Q: The target is a T9SS sorting signal type C domain-containing protein from an unclassified Flavobacterium, possibly just one domain of it: TNPVFNSNQVIIYKNPSNDFVINTGNAIMSIVKVFDIRGRLIQEKKAINANHTIINVGDTNEVLLVQITSQDGVVVTKKVIR

The starting binder is an antibody Fv: VH: QVQLVQSGAEVKKPGSSVKVSCKASGYTFSSYSMHWVRQAPGQGLEWIGYILLLVDVIEYNQKFKDKATITADESTNTAYMELSSLRSEDTAVYYCARGWGSEHYWGQGTLVTVSS VL: DIQMTQSPSTLSASVGDRVTITCSASSSIDGLHWYQQKPGKAPKLLIYTASNLASGVPARFSGSGSGTEFTLTISSLQPDDFATYYCHQLDSDPLTFGQGTKVEVK

In silico complex, binder last:
């Protein structure tokens, strides 16, 4: 069976261009959604089909929630600071 | 399947308090904000506040800061809102709601009636 | 506080009409949600972030606008669309709603 997708596999960091770089280890992402703490959708990236992606969310000082959906439909949410 | 099931209607006397519950299922409770919204009879919608356990945030509309207390119990996937010092103008349907992008889910509403 | 003002407060229309409801914010916001509510029911999300159609919502609904002015449009009103509509901003606490627009049968 495939490995279980959980938040411990997900690494998110900023690159020099101030984008969020997302790496999910052995899991393949299908969709990434970024929300603010109030639940407002900031960014959405679909059809990723990779274990690595880059998300630009603009310039803000707010805490963001990054919701990652694997190809198997498992959802993990990570807190990040923009 | 996401569901939000609220506690039943309450009739209360002025000066008392009430605690409304909202039991969530079908999603990771701590990862989504849970909002409370009220609607007085024949009136519009009014936002009260939200709780988001993932980041330990509780925020209130300043109007309700001294009226409402929002809590949650992650072990039972239940959000609570307690209203204190009830007055007749607090008579309303109170909703819990989980909003997130293209999908929003609302509880069925809890009517709180405050009458002497 | 960001005030959300809807226009009109009440609108009479017939099946098949094009219906337009506006929402003005007292300061610039990035986007807002539109909700539909029928008597005795919880609100239902129609449009999120100004122009995105929510899941399961018919294509006759559309949203537009930016900054301080936003519009909900129903291209051809159906019997199921007689309801009260609310705009809602999530940019700044308190997360205010417009006062509502009732769409009723002419």
């Amino acid at each position: 069976t495939n490995p279980v997708f959980n938040s411990n596999q997900v690494i998110i960091y900023k690159n020099p261009s101030n984008d969020f770089v997302i790496n999910t280890g052995n899991a393949i992402m299908s969709i990434v959604k970024v929300f603010d703490i109030r639940g407002r959708l900031i960014q959405e990236k679909k059809a990723i089909n990779a274990n690595h992606t880059i998300i630009n969310v603009g310039d803000t000082n707010e805490v963001l929630l990054v919701q990652i959906t694997s190809q198997d439909g498992v959802v993990v949410t990570k807190k990040v600071i923009r | 399947q996401v569901q939000l099931v609220q506690s039943g209607a309450e009739v209360k006397k002025p000066g008392s308090s009430v605690k409304v519950s909202c039991k969530a299922s079908g999603y990771t409770f701590s990862s989504y904000s849970m909002h409370w919204v009220r609607q007085a009879p024949g009136q519009g919608l009014e936002w009260i506040g939200y709780i988001l356990l993932l980041v330990d945030v509780i925020e209130y509309n300043q109007k309700f800061k001294d009226k409402a207390t929002i809590t949650a119990d992650e072990s039972t996937n239940t959000a609570y809102m307690e209203l204190s010092s009830l007055r007749s103008e607090d008579t309303a349907v109170y909703y819990c709601a989980r909003g997130w992008g293209s999908e929003h889910y609302w509880g069925q509403g809890t009517l709180v009636t405050v009458s002497s | 506080d960001i005030q959300m003002t809807q226009s009109p407060s009440t609108l009479s229309a017939s099946v098949g009409d094009r219906v337009t409801i506006t929402c003005s914010a007292s300061s610039s916001i990035d986007g807002l949600h539109w909700y539909q509510q029928k008597p005795g029911k919880a609100p239902k999300l129609l449009i999120y972030t100004a122009s995105n159609l929510a899941s399961g919502v018919p294509a006759r609904f559309s949203g537009s606008g930016s900054g301080t002015e936003f519009t909900l449009t129903i291209s051809s009103l159906q019997p199921d669309d007689f309801a009260t509509y609310y705009c809602h901003q999530l940019d700044s606490d308190p997360l205010t709603f417009g006062q509502g627009t009732k769409v009723e049968v002419k």

Where do they meet?

A: The heavy chain covers the target's strand residues Phe35, Leu65, Gln67, Thr77 and Lys79, and both chains meet its loop from Ile37 to Arg40. Binder residues carry H: or L: and are numbered sequentially along each chain; target residues have no prefix. All structures and binding changes here are computed, not measured.

Q: Would you expect H:Tyr50 to Met with H:Gly99 to Leu to destabilise the complex?

A: No, it is likely far more stable, and this becomes the working design. H:Met50 packs against Ile37 and Arg38 as tyrosine did, while H:Leu99 only grazes the loop. H:Ser33 gains a hydrogen bond to the Ile37 backbone, H:His35 packs on Arg38 and H:Leu54 on Leu65. A slimmer residue at H:50 may let the loop settle, though either replacement could be responsible.

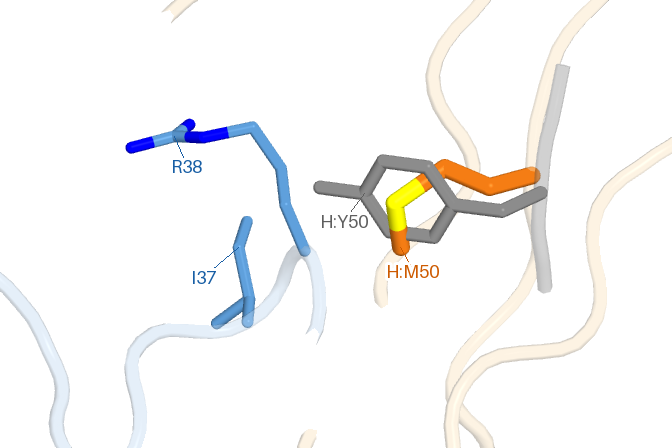
H:Tyr50 to Met beside Ile37 and Arg38, with the old side chain gray, the new one orange and target residues blue. In every panel, a dashed line is a polar contact in that particular model; the text counts only contacts that most of the models share.

Q: Is H:Met50 to Leu with H:Val55 to Tyr favourable for binding?

A: It is predicted to be unfavourable, so the working design stays. H:Leu50 keeps Arg38 but loses Ile37. H:Tyr55 retains valine's contacts with Val63 and Lys79, adds Leu64 and Leu65, and hydrogen-bonds to the Leu64 and Val80 backbone. These extra contacts do not explain the decline.

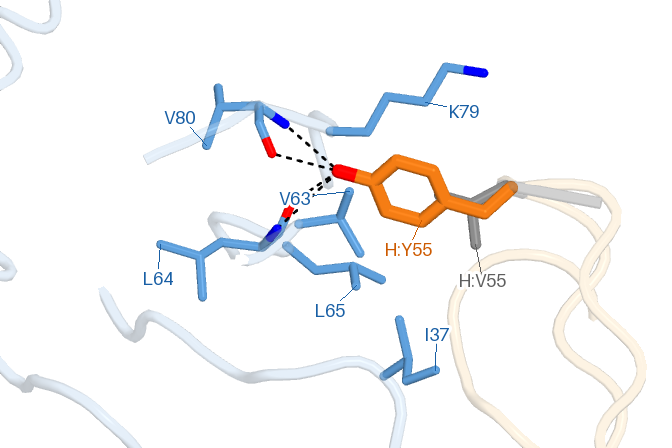
H:Val55 to Tyr among Ile37, Val63, Leu64, Leu65, Lys79 and Val80.

Q: Would dropping H:Val55 to Ile with L:Leu90 to Arg mean missing a better binder?

A: No, drop it; predicted binding declines. H:Ile55 trades Val63 for Ile37. L:Arg90 hydrogen-bonds to the Arg38 and Gly39 backbone, where leucine hardly touched the loop, but H:Leu54 loses Leu65 and L:Leu95 loses Arg38. Positive charge near Arg38 and Arg40 may also cost something.

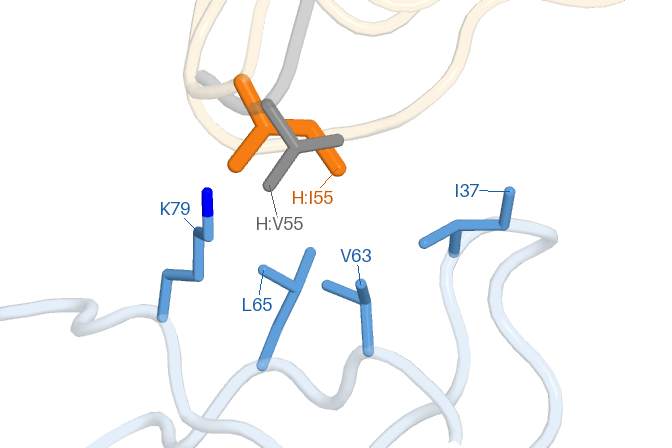
H:Val55 to Ile near Ile37, Val63, Leu65 and Lys79.

Q: Does H:Ser33 to Asn with H:Met50 to Leu tighten or loosen the modelled complex?

A: It tightens the modelled complex, and both replacements carry forward. Serine bonded only to the Ile37 backbone; asparagine's longer amide reaches that of Arg38 too. H:Leu50 keeps both of methionine's contacts this time, while H:Val55 gains Leu65 and H:Glu59 gains Ile37. The pair seems to fit the loop more closely.

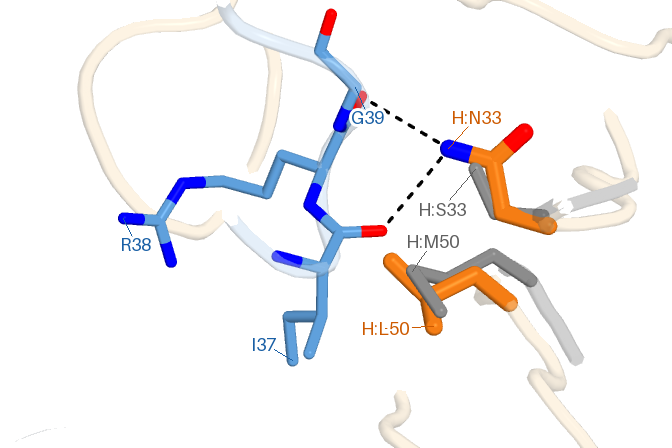
H:Ser33 to Asn and H:Met50 to Leu beside Ile37, Arg38 and Gly39.

Q: Would H:Asn33 to Val with L:Leu90 to Ser destabilise the complex?

A: No, stability likely stays about the same, and neither is kept. H:Val33 cannot make asparagine's hydrogen bonds, L:Ser90 loses leucine's backbone bond to Arg38, and the L:Asp30 salt bridge to Arg40 goes. The contacts leave this tolerance unexplained, but those bonds appear dispensable.

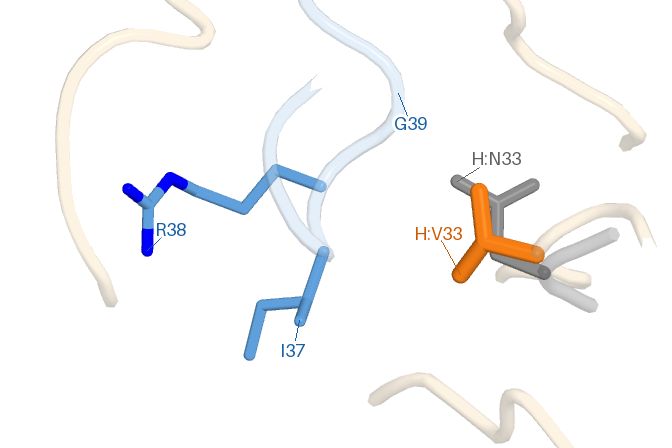
H:Asn33 to Val beside Ile37, Arg38 and Gly39.

Q: Is H:Asn33 to Thr with L:Asp93 to Asn favourable or unfavourable?

A: Neither; it looks neutral in the prediction and is not adopted. H:Thr33 keeps the Ile37 backbone bond but not the Arg38 one, and uncharged L:Asn93 gives up a salt bridge to Arg38. New L:Leu90 contacts with both arginines may compensate.

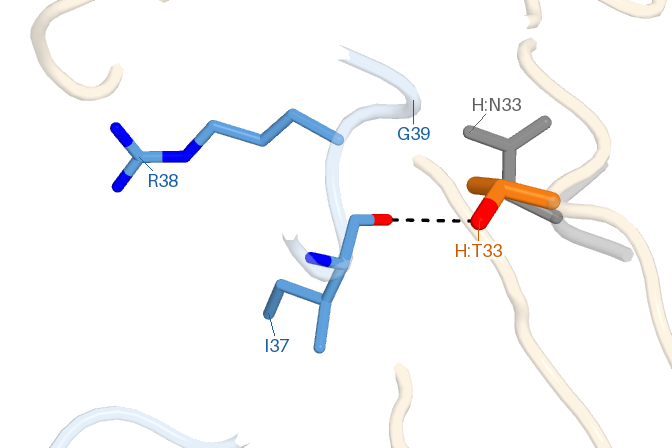
H:Asn33 to Thr beside Ile37, Arg38 and Gly39.

Q: Would skipping H:Leu50 to Tyr with H:Trp100 to Asp mean missing a better binder?

A: No, skip it; predicted binding falls sharply. Tryptophan lay across Phe35, Gly39 and Leu65, a nonpolar patch that small, charged aspartate scarcely reaches. H:Tyr50 still packs on Ile37 and Arg38, but H:Asn33 loses its backbone bonds and H:His35 its packing on Arg38. Both lost cover and crowding could contribute.

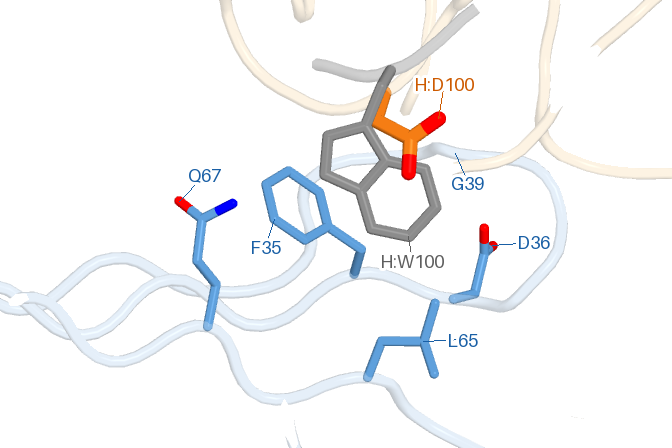
H:Trp100 to Asp near Phe35, Asp36, Gly39, Leu65 and Gln67.

Q: What does H:Tyr32 to Gly with H:Leu99 to Met do to the modelled complex?

A: It loosens the modelled complex, so neither is retained. Glycine removes the H:Tyr32 hydrogen bond to Gln67, while H:Met99 brushes Arg38 and Gly39 much as leucine did. The missing tyrosine is the likelier cause.

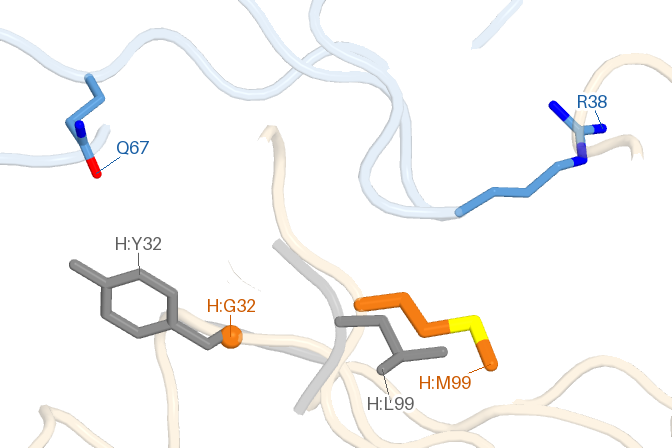
H:Leu99 to Met and H:Tyr32 to Gly, with Arg38 and Gln67.

Q: Would you expect H:Tyr32 to Val with L:Asp91 to Tyr to destabilise the complex?

A: Yes, it is likely destabilised, and the working design stands. H:Val32 also loses Gln67, and L:Tyr91 exchanges a salt bridge to Arg40 for glancing contact. Two declines without H:Tyr32 suggest it matters, though neither isolates it.

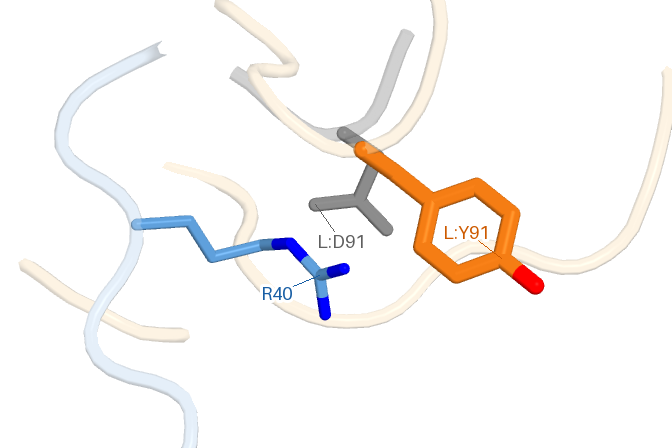
L:Asp91 to Tyr beside Arg40.

Q: Is H:Asn33 to Asp with H:Leu50 to Tyr favourable or unfavourable?

A: It is predicted to be strongly unfavourable and is discarded. Both old residues touched Ile37 and Arg38, but this variant has no reliable placement, so its contacts are unknown. Aspartate cannot donate hydrogen bonds as asparagine does, yet valine was tolerated. Buried charge or the bulk of tyrosine may be the trouble.

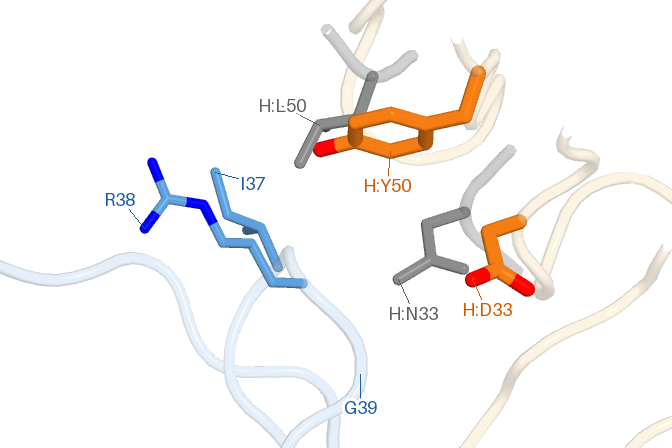
H:Leu50 to Tyr and H:Asn33 to Asp, with Ile37, Arg38 and Gly39.

Q: If I drop H:Ser31 to Asn with L:Ser92 to Ala, do I miss a better binder?

A: No, it is expected to bind about the same, so both serines stay. H:Asn31 packs against Thr77, which serine only grazed, and L:92 barely reaches Arg38 either way. Both positions seem peripheral.

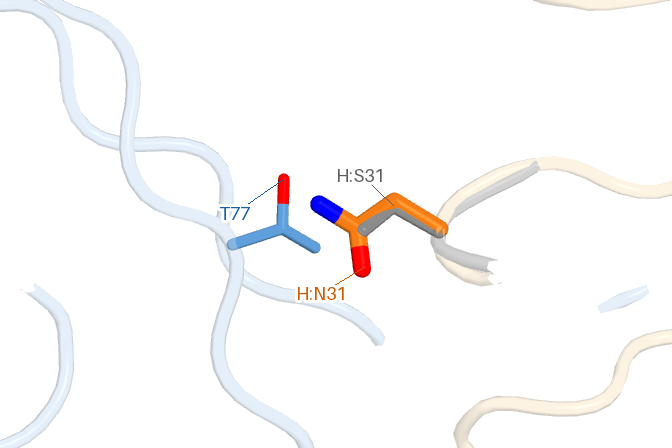
H:Ser31 to Asn beside Thr77.

Q: Does H:Leu54 to Asp with H:Val55 to Ile tighten or loosen the modelled complex?

A: It loosens the modelled complex greatly and is set aside. H:Asp54 abandons leucine's packing on Thr77, H:Ile55 keeps Leu65 and Lys79 but loses Val63, and H:Trp100 slips off Leu65. Despite its lysines, this strand surface seems to prefer nonpolar cover to an acid.

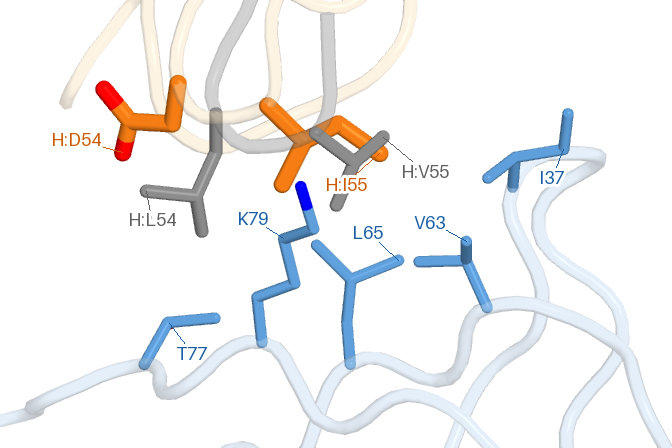
H:Val55 to Ile and H:Leu54 to Asp near Ile37, Val63, Leu65, Thr77 and Lys79.

Q: Would H:Leu54 to Tyr with L:Asp91 to Asn destabilise the complex?

A: No, stability is likely about unchanged, as is the working design. H:Tyr54 extends from Thr77 to Leu65, Lys78 and Lys79 and bonds to the Thr77 backbone, while H:Tyr32 and H:Trp100 gain contacts with Gln67. L:Asn91 reduces the Arg40 salt bridge to a hydrogen bond. Gains and losses may cancel.

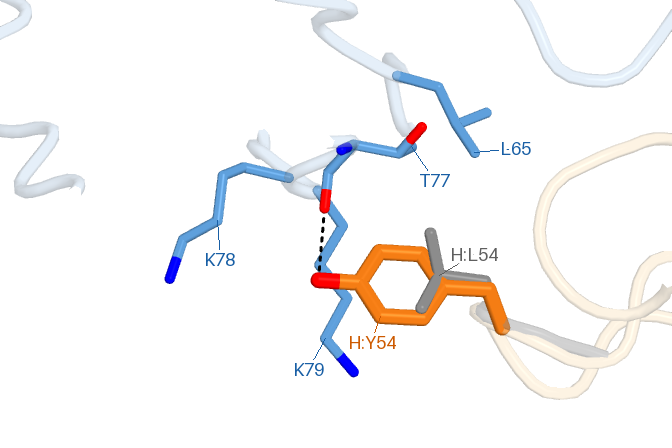
H:Leu54 to Tyr among Leu65, Thr77, Lys78 and Lys79.

Q: Is H:Val55 to Ala with L:Gly31 to Asp favourable or unfavourable?

A: It is predicted to be favourable, and both join the working design. L:Asp31 forms a salt bridge to Arg40 where glycine had no steady contact, although L:Asp30 loses its own. H:Ala55 gives up packing on Val63, Leu65 and Lys79, while H:Ser31 gains Thr77 and H:Leu54 gains Lys78. A better-placed acid, more room at the strands, or both may help.

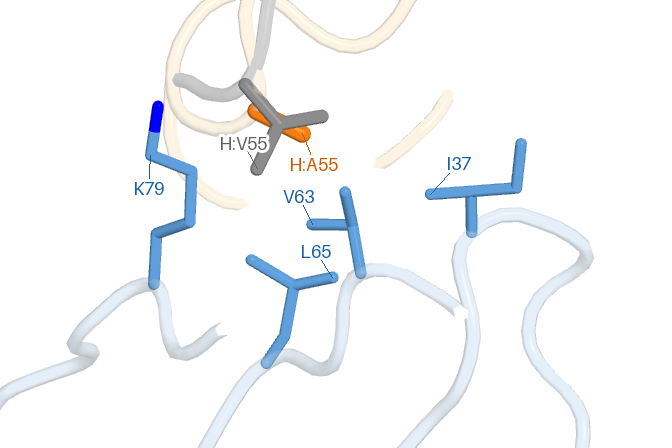
H:Val55 to Ala near Ile37, Val63, Leu65 and Lys79.

Q: Would leaving out H:Ser31 to Asn with L:Leu32 to Pro mean missing a better binder?

A: No, predicted binding is about the same, so neither is kept. H:Asn31 rests on Thr77 as serine does, and L:32 has no steady target contact in either form. L:Asp91 loses a backbone bond to Arg38 at no evident cost.

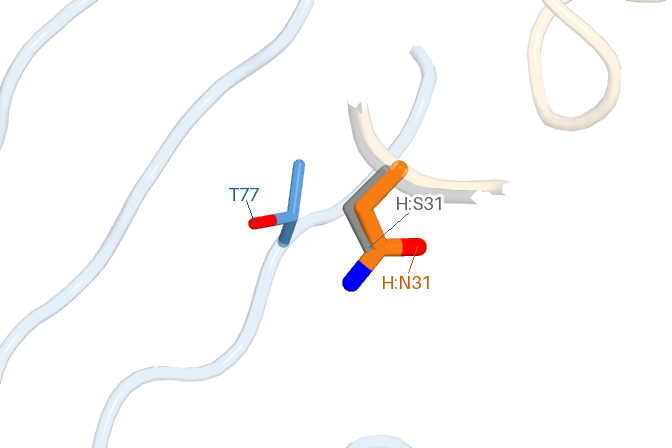
H:Ser31 to Asn next to Thr77.

Q: Which design is best overall?

A: The one carrying H:Asn33, H:Leu50, H:Ala55, H:Leu99 and L:Asp31. It is predicted to bind far better than the start, with a confidently modelled interface: VH: QVQLVQSGAEVKKPGSSVKVSCKASGYTFSSYNMHWVRQAPGQGLEWIGLILLLADVIEYNQKFKDKATITADESTNTAYMELSSLRSEDTAVYYCARLWGSEHYWGQGTLVTVSS VL: DIQMTQSPSTLSASVGDRVTITCSASSSIDDLHWYQQKPGKAPKLLIYTASNLASGVPARFSGSGSGTEFTLTISSLQPDDFATYYCHQLDSDPLTFGQGTKVEVK

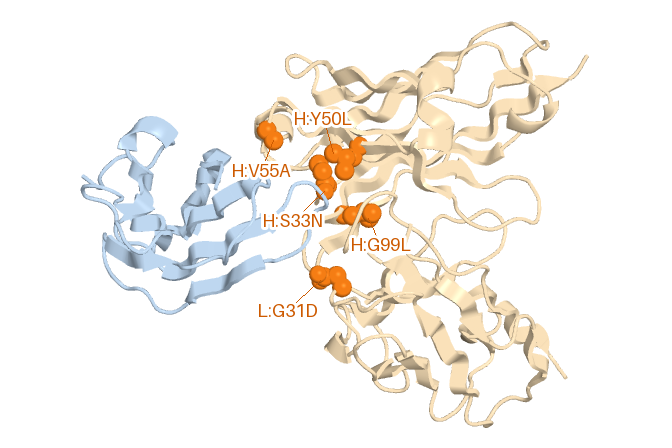
The whole final complex, with the target pale blue, the binder pale orange and side chains that differ from the start as orange spheres.

Q: What does this target want from a binder?

A: Every step pairs two replacements, so individual roles are inferred. The predictions favour a close fit around the Ile37 to Arg40 loop: a modest, uncharged residue at H:33, H:His35 bonding to the Arg38 backbone, and leucine or methionine at H:50. Acids at L:31, L:91 and L:93 meet the arginines, though not every salt bridge seems necessary.

Over the strands, they favour H:Trp100 on Phe35 and Leu65, H:Leu52 on Ile37 and Leu65, leucine or tyrosine at H:54, a small residue at H:55, and H:Tyr32 reaching Gln67. They argue against aspartate at H:33, H:54 or H:100, tyrosine at H:50, extra bulk at H:55, arginine at L:90 and removing H:Tyr32.